The binder, a helical miniprotein of 64 residues, covered a mixed surface on a bacterial cobalamin adenosyltransferase: a patch of aromatic and aliphatic side chains bordered by polar groups and loop backbone.

Target sequence: MSLVLSVPSSVITASAASLACQAAVAHAEALGIRINVAVTDASGTLAAFLRMPNAFLHSIDIAIDKAYTAASFGFPTSQWGGVIGDDELLRIGLNQRQRLVLFGGGLPIVAGGQRIGGIGVSGGSAEQDEACARAGLKALGLD

Starting binder: SSNLSEEELEEEIFEDLEELYEKYKEEGMSEEEFFELVKEFLKNNYGIEGAVDEFFYLVMRLQQ

The predicted pose of the binder on its target:
């Protein structure tokens, strides 16, 4: 047996995804903003979503894409500036990717050293969105 | 008085941003200058201060 053909993986539960969304919304209420929040599994597949009344309609897909981006790359979407640096060709190429979001509001969900998903928030400033996403992680007992 | 639905209001905002984008292209503004223009426009005309990155992201992608 010289080639391993598959590996086990973990998928965030619907209950955990829902709880993270609810906590993000609770934090948005405390900040006085209206958000959309999405949680994906590690493949970037949507697991849960909440829209606060009067949150921007265009933010729906952006929240989902922030979760997708964070699940895919495994770091906060606010860190893209540091990752890209001065590489103009990389900046141009990445900005043409359909679902890639290069500004803050997305966080990977890591449990026991394993990436099990991503959370994305849109509707406020990039910093407020990330704070709401972090409140979602805190509700799961994560940082 | 205008009682726009959520959809109609966002459509109006993006119509205005599209006009700003045309100015940006015609005048040869940098992306940084255009971002500041979008930010000031949203604040002054719609009272939007927080979600500027999202509006900028969308207007730049829809026009390319």
């Amino acid at each position: 047996m010289s080639l391993v053909l598959s590996v086990p993986s973990s998928v965030i539960t619907a209950s955990a995804a829902s709880l993270a969304c609810q906590a993000a919304v609770a934090h948005a209420e405390a900040l006085g903003i209206r958000i959309n929040v999405a949680v994906t599994d590690a493949s970037g597949t949507l697991a849960a979503f909440l829209r606060m009344p009067n949150a921007f309609l265009h933010s729906i897909d952006i929240a989902i894409d922030k979760a997708y981006t964070a699940a895919s790359f495994g770091f906060p979407t606010s860190q893209w500036g540091g990752v890209i640096g001065d590489d103009e060709l990389l900046r141009i190429g990445l900005n043409q990717r359909q679902r890639l979001v290069l500004f803050g509001g997305g966080l990977p969900i890591v449990a026991g050293g394993q990436r099990i998903g991503g959370i994305g928030v849109s509707g406020g400033s990039a910093e407020q969105d990330e704070a709401c996403a972090r409140a979602g992680l805190k509700a799961l007992g994560l940082d | 008085s205008s009682n726009l639905s959520e959809e109609e209001l966002e459509e109006e905002i993006f119509e205005d941003l599209e006009e700003l984008y045309e100015k940006y292209k015609e005048e040869g503004m940098s992306e940084e200058e255009f971002f500041e223009l979008v930010k000031e426009f949203l604040k002054n005309n719609y009272g939007i201060e927080g979600a500027v990155d999202e509006f900028f992201y969308l207007v730049m992608r829809l026009q390319q």

All structures and binding effects here were computed, and none was tested experimentally. Each candidate was built on the parent sequence, meaning the best design up to that point, and compared with it.

The first candidate had lysine in place of Glu10, tyrosine in place of Phe14 and glutamate in place of Asp53. Glu10 had hydrogen-bonded to the target's Leu57 backbone and His58, while Phe14 lay against the target's His58 and Asp53 against its Phe103. The mutations made predicted binding far worse. No reliable pose emerged, possibly because lysine cannot accept hydrogen bonds as glutamate does.

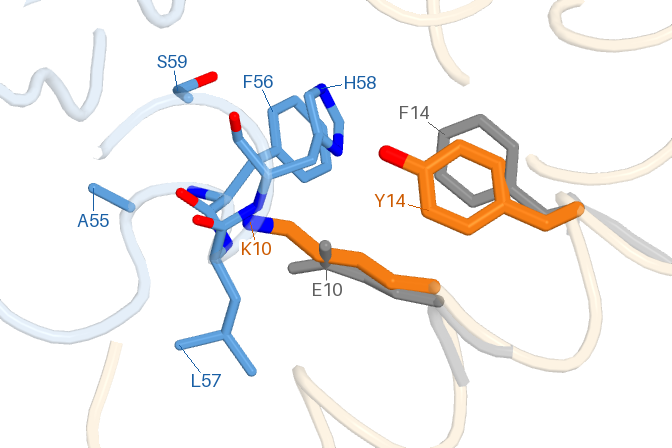
Lys10 and Tyr14 overlaid on the parent's pose near target Phe56, Leu57 and His58, with old side chains gray, new ones orange and target residues blue. Only one of the repeated predictions is pictured each time, with dashes for its possible hydrogen bonds; only those that persist from model to model count as bonds in the text.

Next came valine in place of Phe14 and arginine in place of Gly50, whose backbone had hydrogen-bonded to that of target Ser125. The complex was predicted to be much less stable. Val14 still reached target His58, but Arg50 lay against target Phe56 without the backbone bond, and binder Glu54 and Phe55 lost contacts with His58. A long side chain may have displaced the binder's loop.

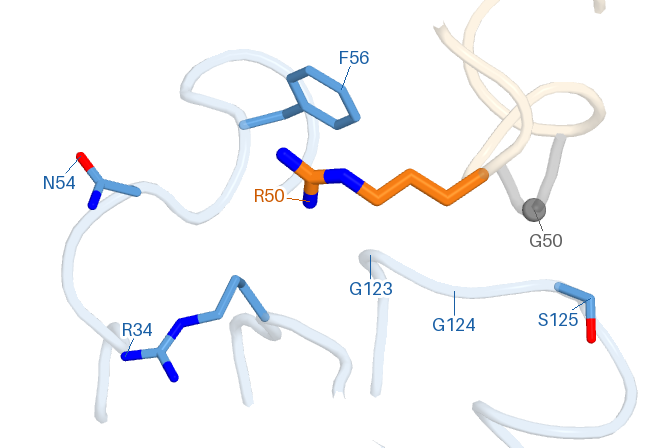
Arg50 in place of glycine, near target Phe56, Gly124 and Ser125.

Another candidate carried methionine in place of Phe14, glutamate in place of Ala51 and alanine in place of Glu54. Ala51 had rested on target Phe56, and Glu54 had hydrogen-bonded to target His58, Ser59, Ser122 and Gly123. By the model, binding likely fell sharply. Met14 kept its contact and Glu51 bonded to target Ser59, but Ala54 only grazed the surface, suggesting that the lost polar network was costly.

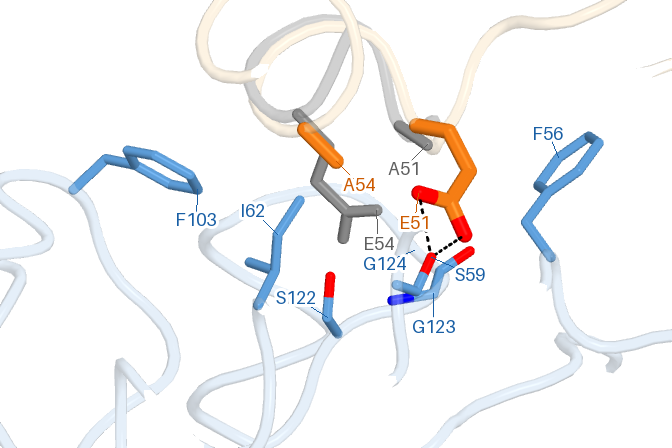
Ala54 and Glu51 near target Phe56, Ser59, Ile62 and Ser122.

Isoleucine in place of Glu6, aspartate in place of Glu54 and threonine in place of Leu58 followed. Glu6 had formed a salt bridge with target Arg51, and Leu58 had touched target His58 and Ile62. This variant's predicted hold was stronger. Ile6 settled against target Phe56 and Leu57, and Thr58 stayed on His58. Asp54 gave up the bonds to target His58 and Ser59, kept those to Ser122 and Gly123, and gained a salt bridge with Lys66. Either the added nonpolar contact or the new charge pair could have helped. This became the parent sequence.

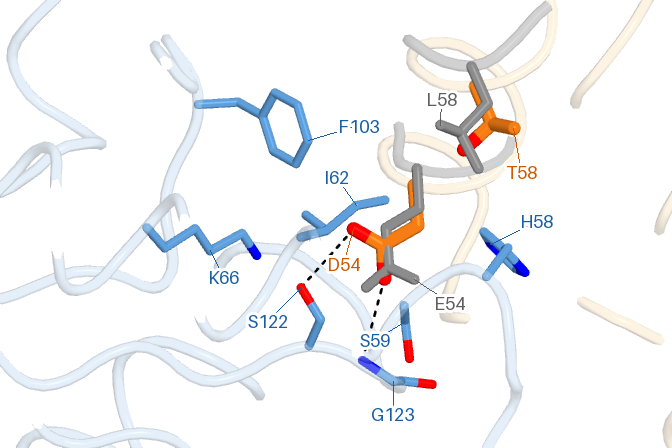
Asp54 and Thr58 near target His58, Ile62, Lys66 and Ser122.

The binder was then altered by methionine in place of Glu31, glycine in place of Ile48 and isoleucine in place of Ala51. Glu31 had paired with target Arg91, and the other two had flanked target Phe56. The modeled grip was greatly loosened, with no dependable pose. Losing the salt bridge or reshaping the cover over that ring could each have contributed.

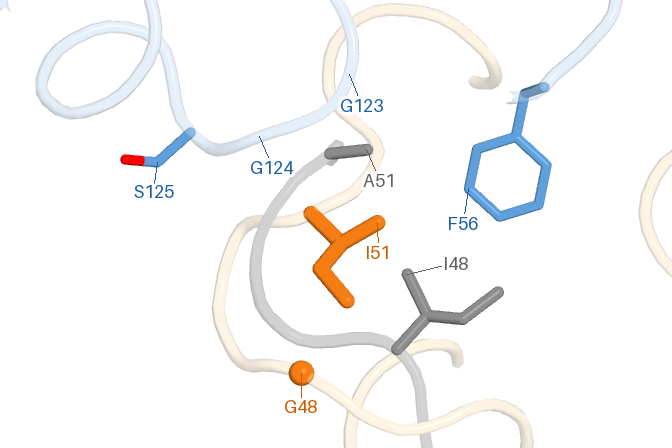
Ile51 and Gly48 near target Phe56 and Gly123 to Ser125.

Methionine in place of Phe14 returned, now with leucine in place of Tyr57 and glutamate in place of Arg61. Tyr57 had touched target Ile62, Val101 and Phe103 and bonded to the Leu100 backbone. Arg61 had bonded to the backbone of target Asn95, Arg97 and Gln98. Compared with the parent, the variant was predicted to bind far more weakly. Leu57 of the binder kept only Ile62 and Phe103, and Glu61 made no lasting contact, probably because a carboxylate cannot donate hydrogen bonds to backbone carbonyls.

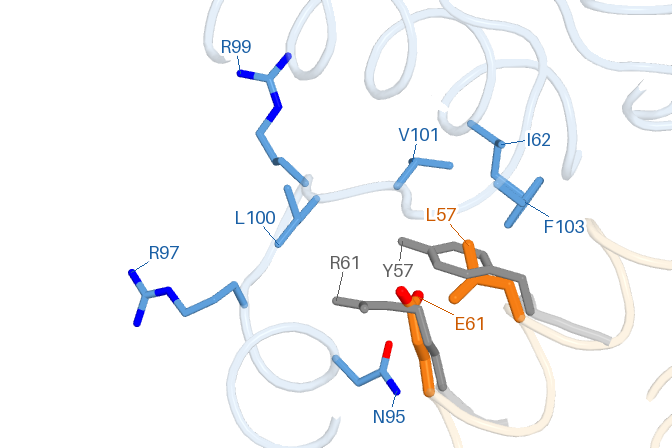
Binder Leu57 and Glu61 near target Ile62, Asn95, Arg97 and Phe103.

The next candidate had serine in place of Gly50, isoleucine in place of Asp53 and alanine in place of Asp54, residues that had met target Ser125, Phe103 and Lys66, respectively. These made computed binding far worse, and the binder found no trustworthy placement. Alanine at 54 could supply neither a salt bridge nor side-chain hydrogen bonds, though the other mutations may have shared the blame.

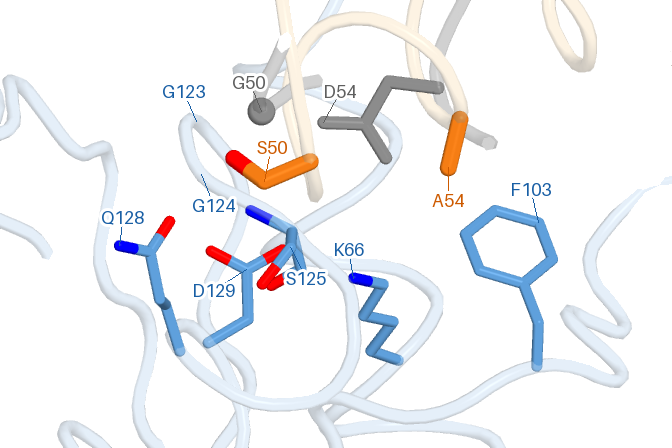
Ala54 and Ser50 overlaid on the parent's pose near target Lys66, Gly123 and Ser125.

Tryptophan in place of Glu10 and proline in place of Ala51 changed two residues that touched target Phe56. The complex was expected to be much less stable. Its pose was uncertain, but tryptophan lacks the carboxylate that had bonded to the target's backbone, and proline may have strained the binder's loop.

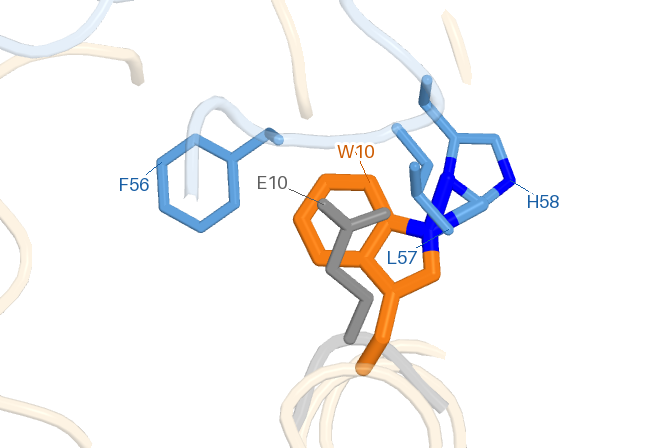
Trp10 in place of glutamate, near target Phe56, Leu57 and His58.

Aspartate in place of Glu10, glutamine in place of Glu31 and threonine in place of Arg61 affected the links to target Leu57 and His58, to Arg91, and to the backbone around Asn95. The model indicated greatly diminished binding. Asp10 still bonded to target His58 but missed the backbone, Gln31 lost the salt bridge, and Thr61 had no stable partner. At position 10, the right charge apparently needed glutamate's reach as well.

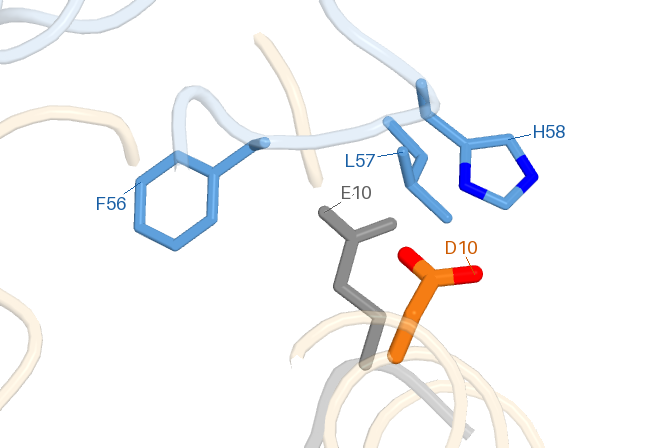
Asp10 in place of glutamate, near target Phe56, Leu57 and His58.

Then came serine in place of Asp53, glutamate in place of Thr58 and alanine in place of Val59. Asp53 had touched target Phe103 and Thr58 target His58, while Val59 had no steady partner. The predicted hold was far weaker. With no credible pose to inspect, the cause remained unclear.

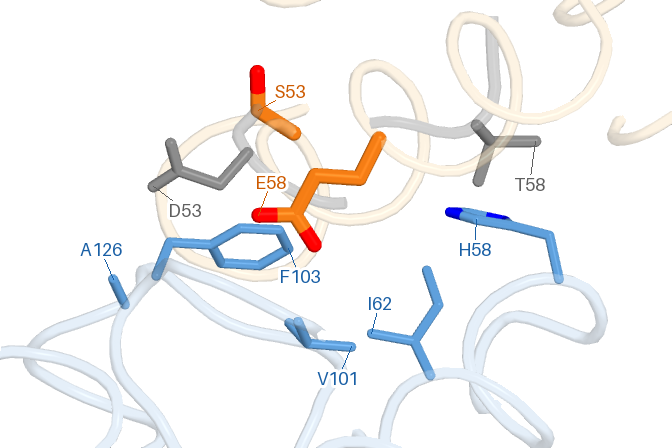
Glu58 and Ser53 overlaid on the parent's pose near target His58, Ile62 and Phe103.

The binder next received tryptophan in place of both Glu7, which had touched target Leu57, and Phe55, which had lain against target Phe56 and His58. Its modeled grip was loosened. Trp7 only brushed Leu57. Trp55 kept both partners, but binder Glu10 lost its bond to the His58 side chain, Ala51 left Phe56, and Thr58 traded packing on His58 for a hydrogen bond. The larger ring may have crowded its neighbors.

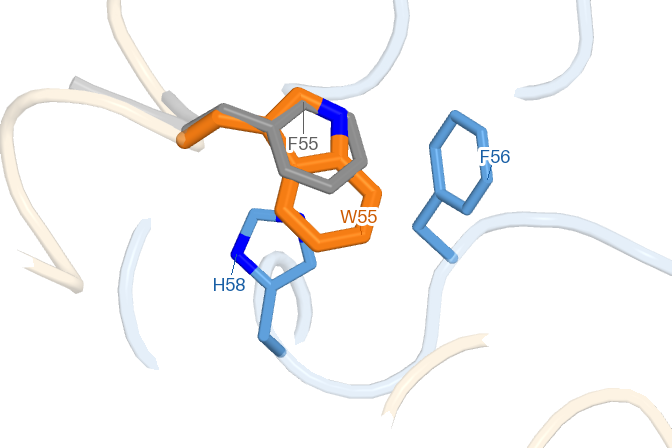
Trp55 in place of phenylalanine, near target Phe56 and His58.

Lysine in place of Arg61, the donor to the backbone around target Asn95, was paired with arginine in place of Leu62, which had no lasting target contact. The variant was predicted to bind more tightly than the parent. Lys61 kept the bonds to target Asn95 and Arg97 but not Gln98, Arg62 found no partner, and binder Glu10 gained packing against target His58. These contacts did not clearly explain the gain. The candidate became the parent sequence.

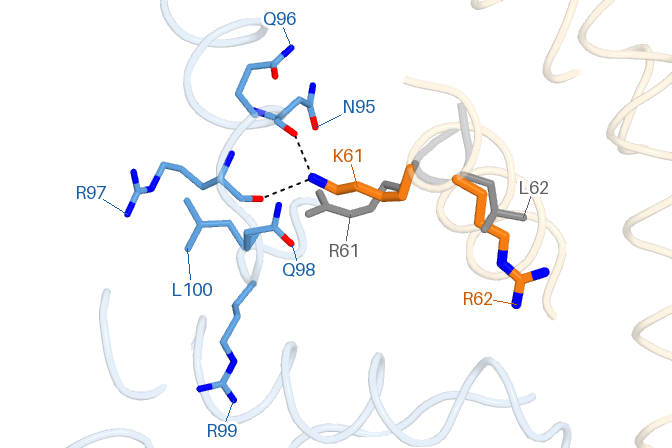
Lys61 and Arg62 near the target segment from Asn95 to Leu100.

Asparagine in place of Ala51, glutamine in place of Thr58 and histidine in place of Lys61 altered residues touching target Phe56, His58 and the Asn95 and Arg97 backbone. They made predicted binding far worse. Asn51 added a bond to target His58 and Gln58 stayed against it, but binder Glu10 lost its packing there. His61 bonded only to Asn95, perhaps lacking lysine's reach and charge.

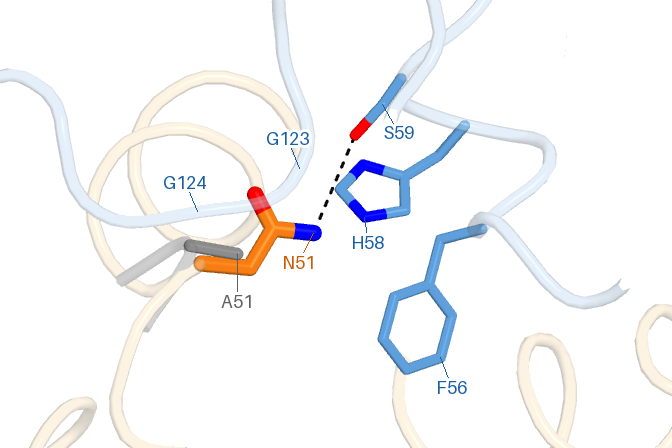
Asn51 in place of alanine, near target Phe56, His58 and Gly123.

Lysine in place of Glu19 and asparagine in place of Phe41 changed residues with no persistent target contact. The complex was predicted to be about as stable as before. Neither new side chain engaged the target, which probably explained the indifference. The parent was kept.

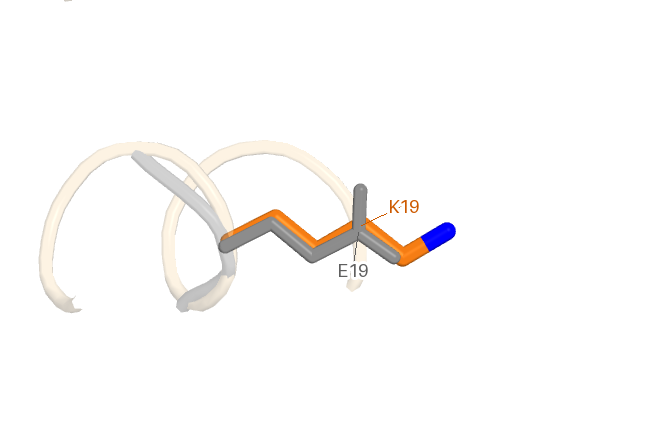
Lys19 in place of glutamate, with no target residue close enough to draw.

Threonine in place of Ser5 and alanine in place of Glu15 also involved residues without a steady partner. According to the model, they likely had little effect on binding. Both stayed off the interface, and the parent stood.

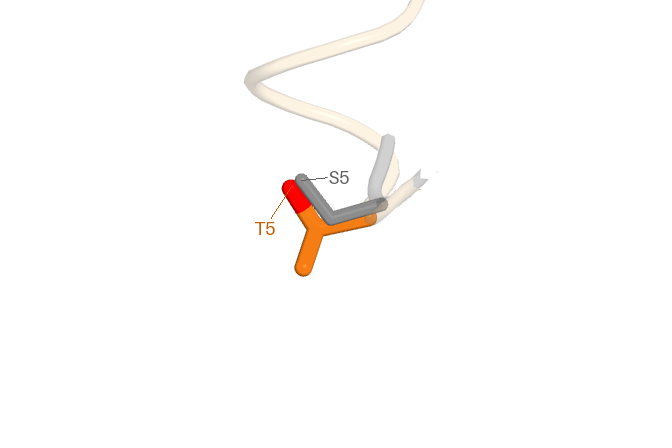
Thr5 in place of serine, with no target residue within drawing range.

Lysine in place of Glu36 and isoleucine in place of Val38 lay in the binder's second helix, where neither old residue had held the target. The predicted hold was essentially unchanged. The new residues made no lasting contact either, although binder Tyr57 gained packing on target Val101. The parent was again retained.

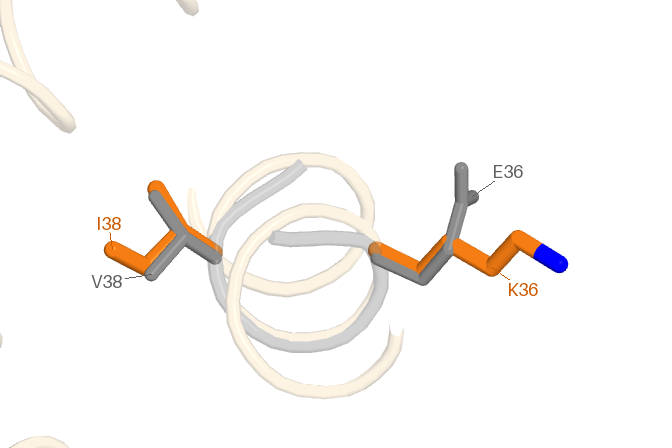
Lys36 and Ile38, with no target residue near enough to show.

The best design overall carried Ile6, Asp54, Thr58, Lys61 and Arg62. It was predicted to bind better than the starting binder, with a confidently modeled interface.

Final binder: SSNLSIEELEEEIFEDLEELYEKYKEEGMSEEEFFELVKEFLKNNYGIEGAVDDFFYTVMKRQQ

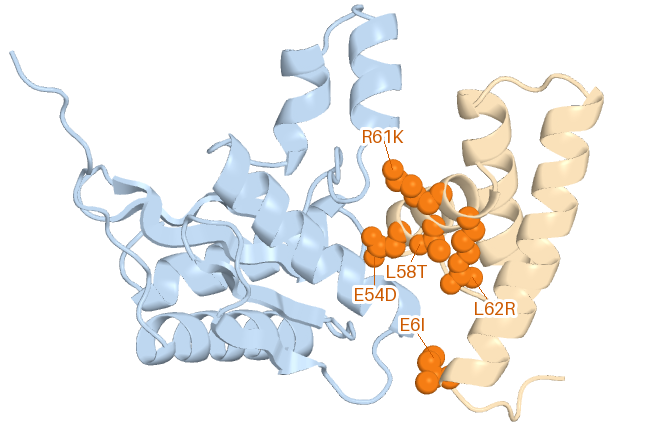
The whole final complex, with the target pale blue, the binder pale orange and side chains that differ from the start as orange spheres.

Because mutations came in groups, the lessons for single positions remained inferences. The predictions favored nonpolar cover for target Phe56, Leu57 and His58, supplied by binder Ile6, Phe14, Ile48, a small Ala51 and Phe55, with a compact Thr58 alongside. Binder Tyr57 covered target Ile62 and Phe103 while bonding to the Leu100 backbone.

Around this patch, they favored glutamate at binder position 10 for the target's Leu57 and His58 backbone, an acid at 54 for Lys66, Ser122 and Gly123, and glutamate at 31 for Arg91. A long, positive hydrogen-bond donor at 61 suited the backbone of target Asn95 and Arg97. The modeled results argued against removing those charges, shortening Glu10, or enlarging Gly50, Ala51 or Phe55, while the mutations tried at binder positions 5, 15, 19, 36, 38 and 41 made little predicted difference.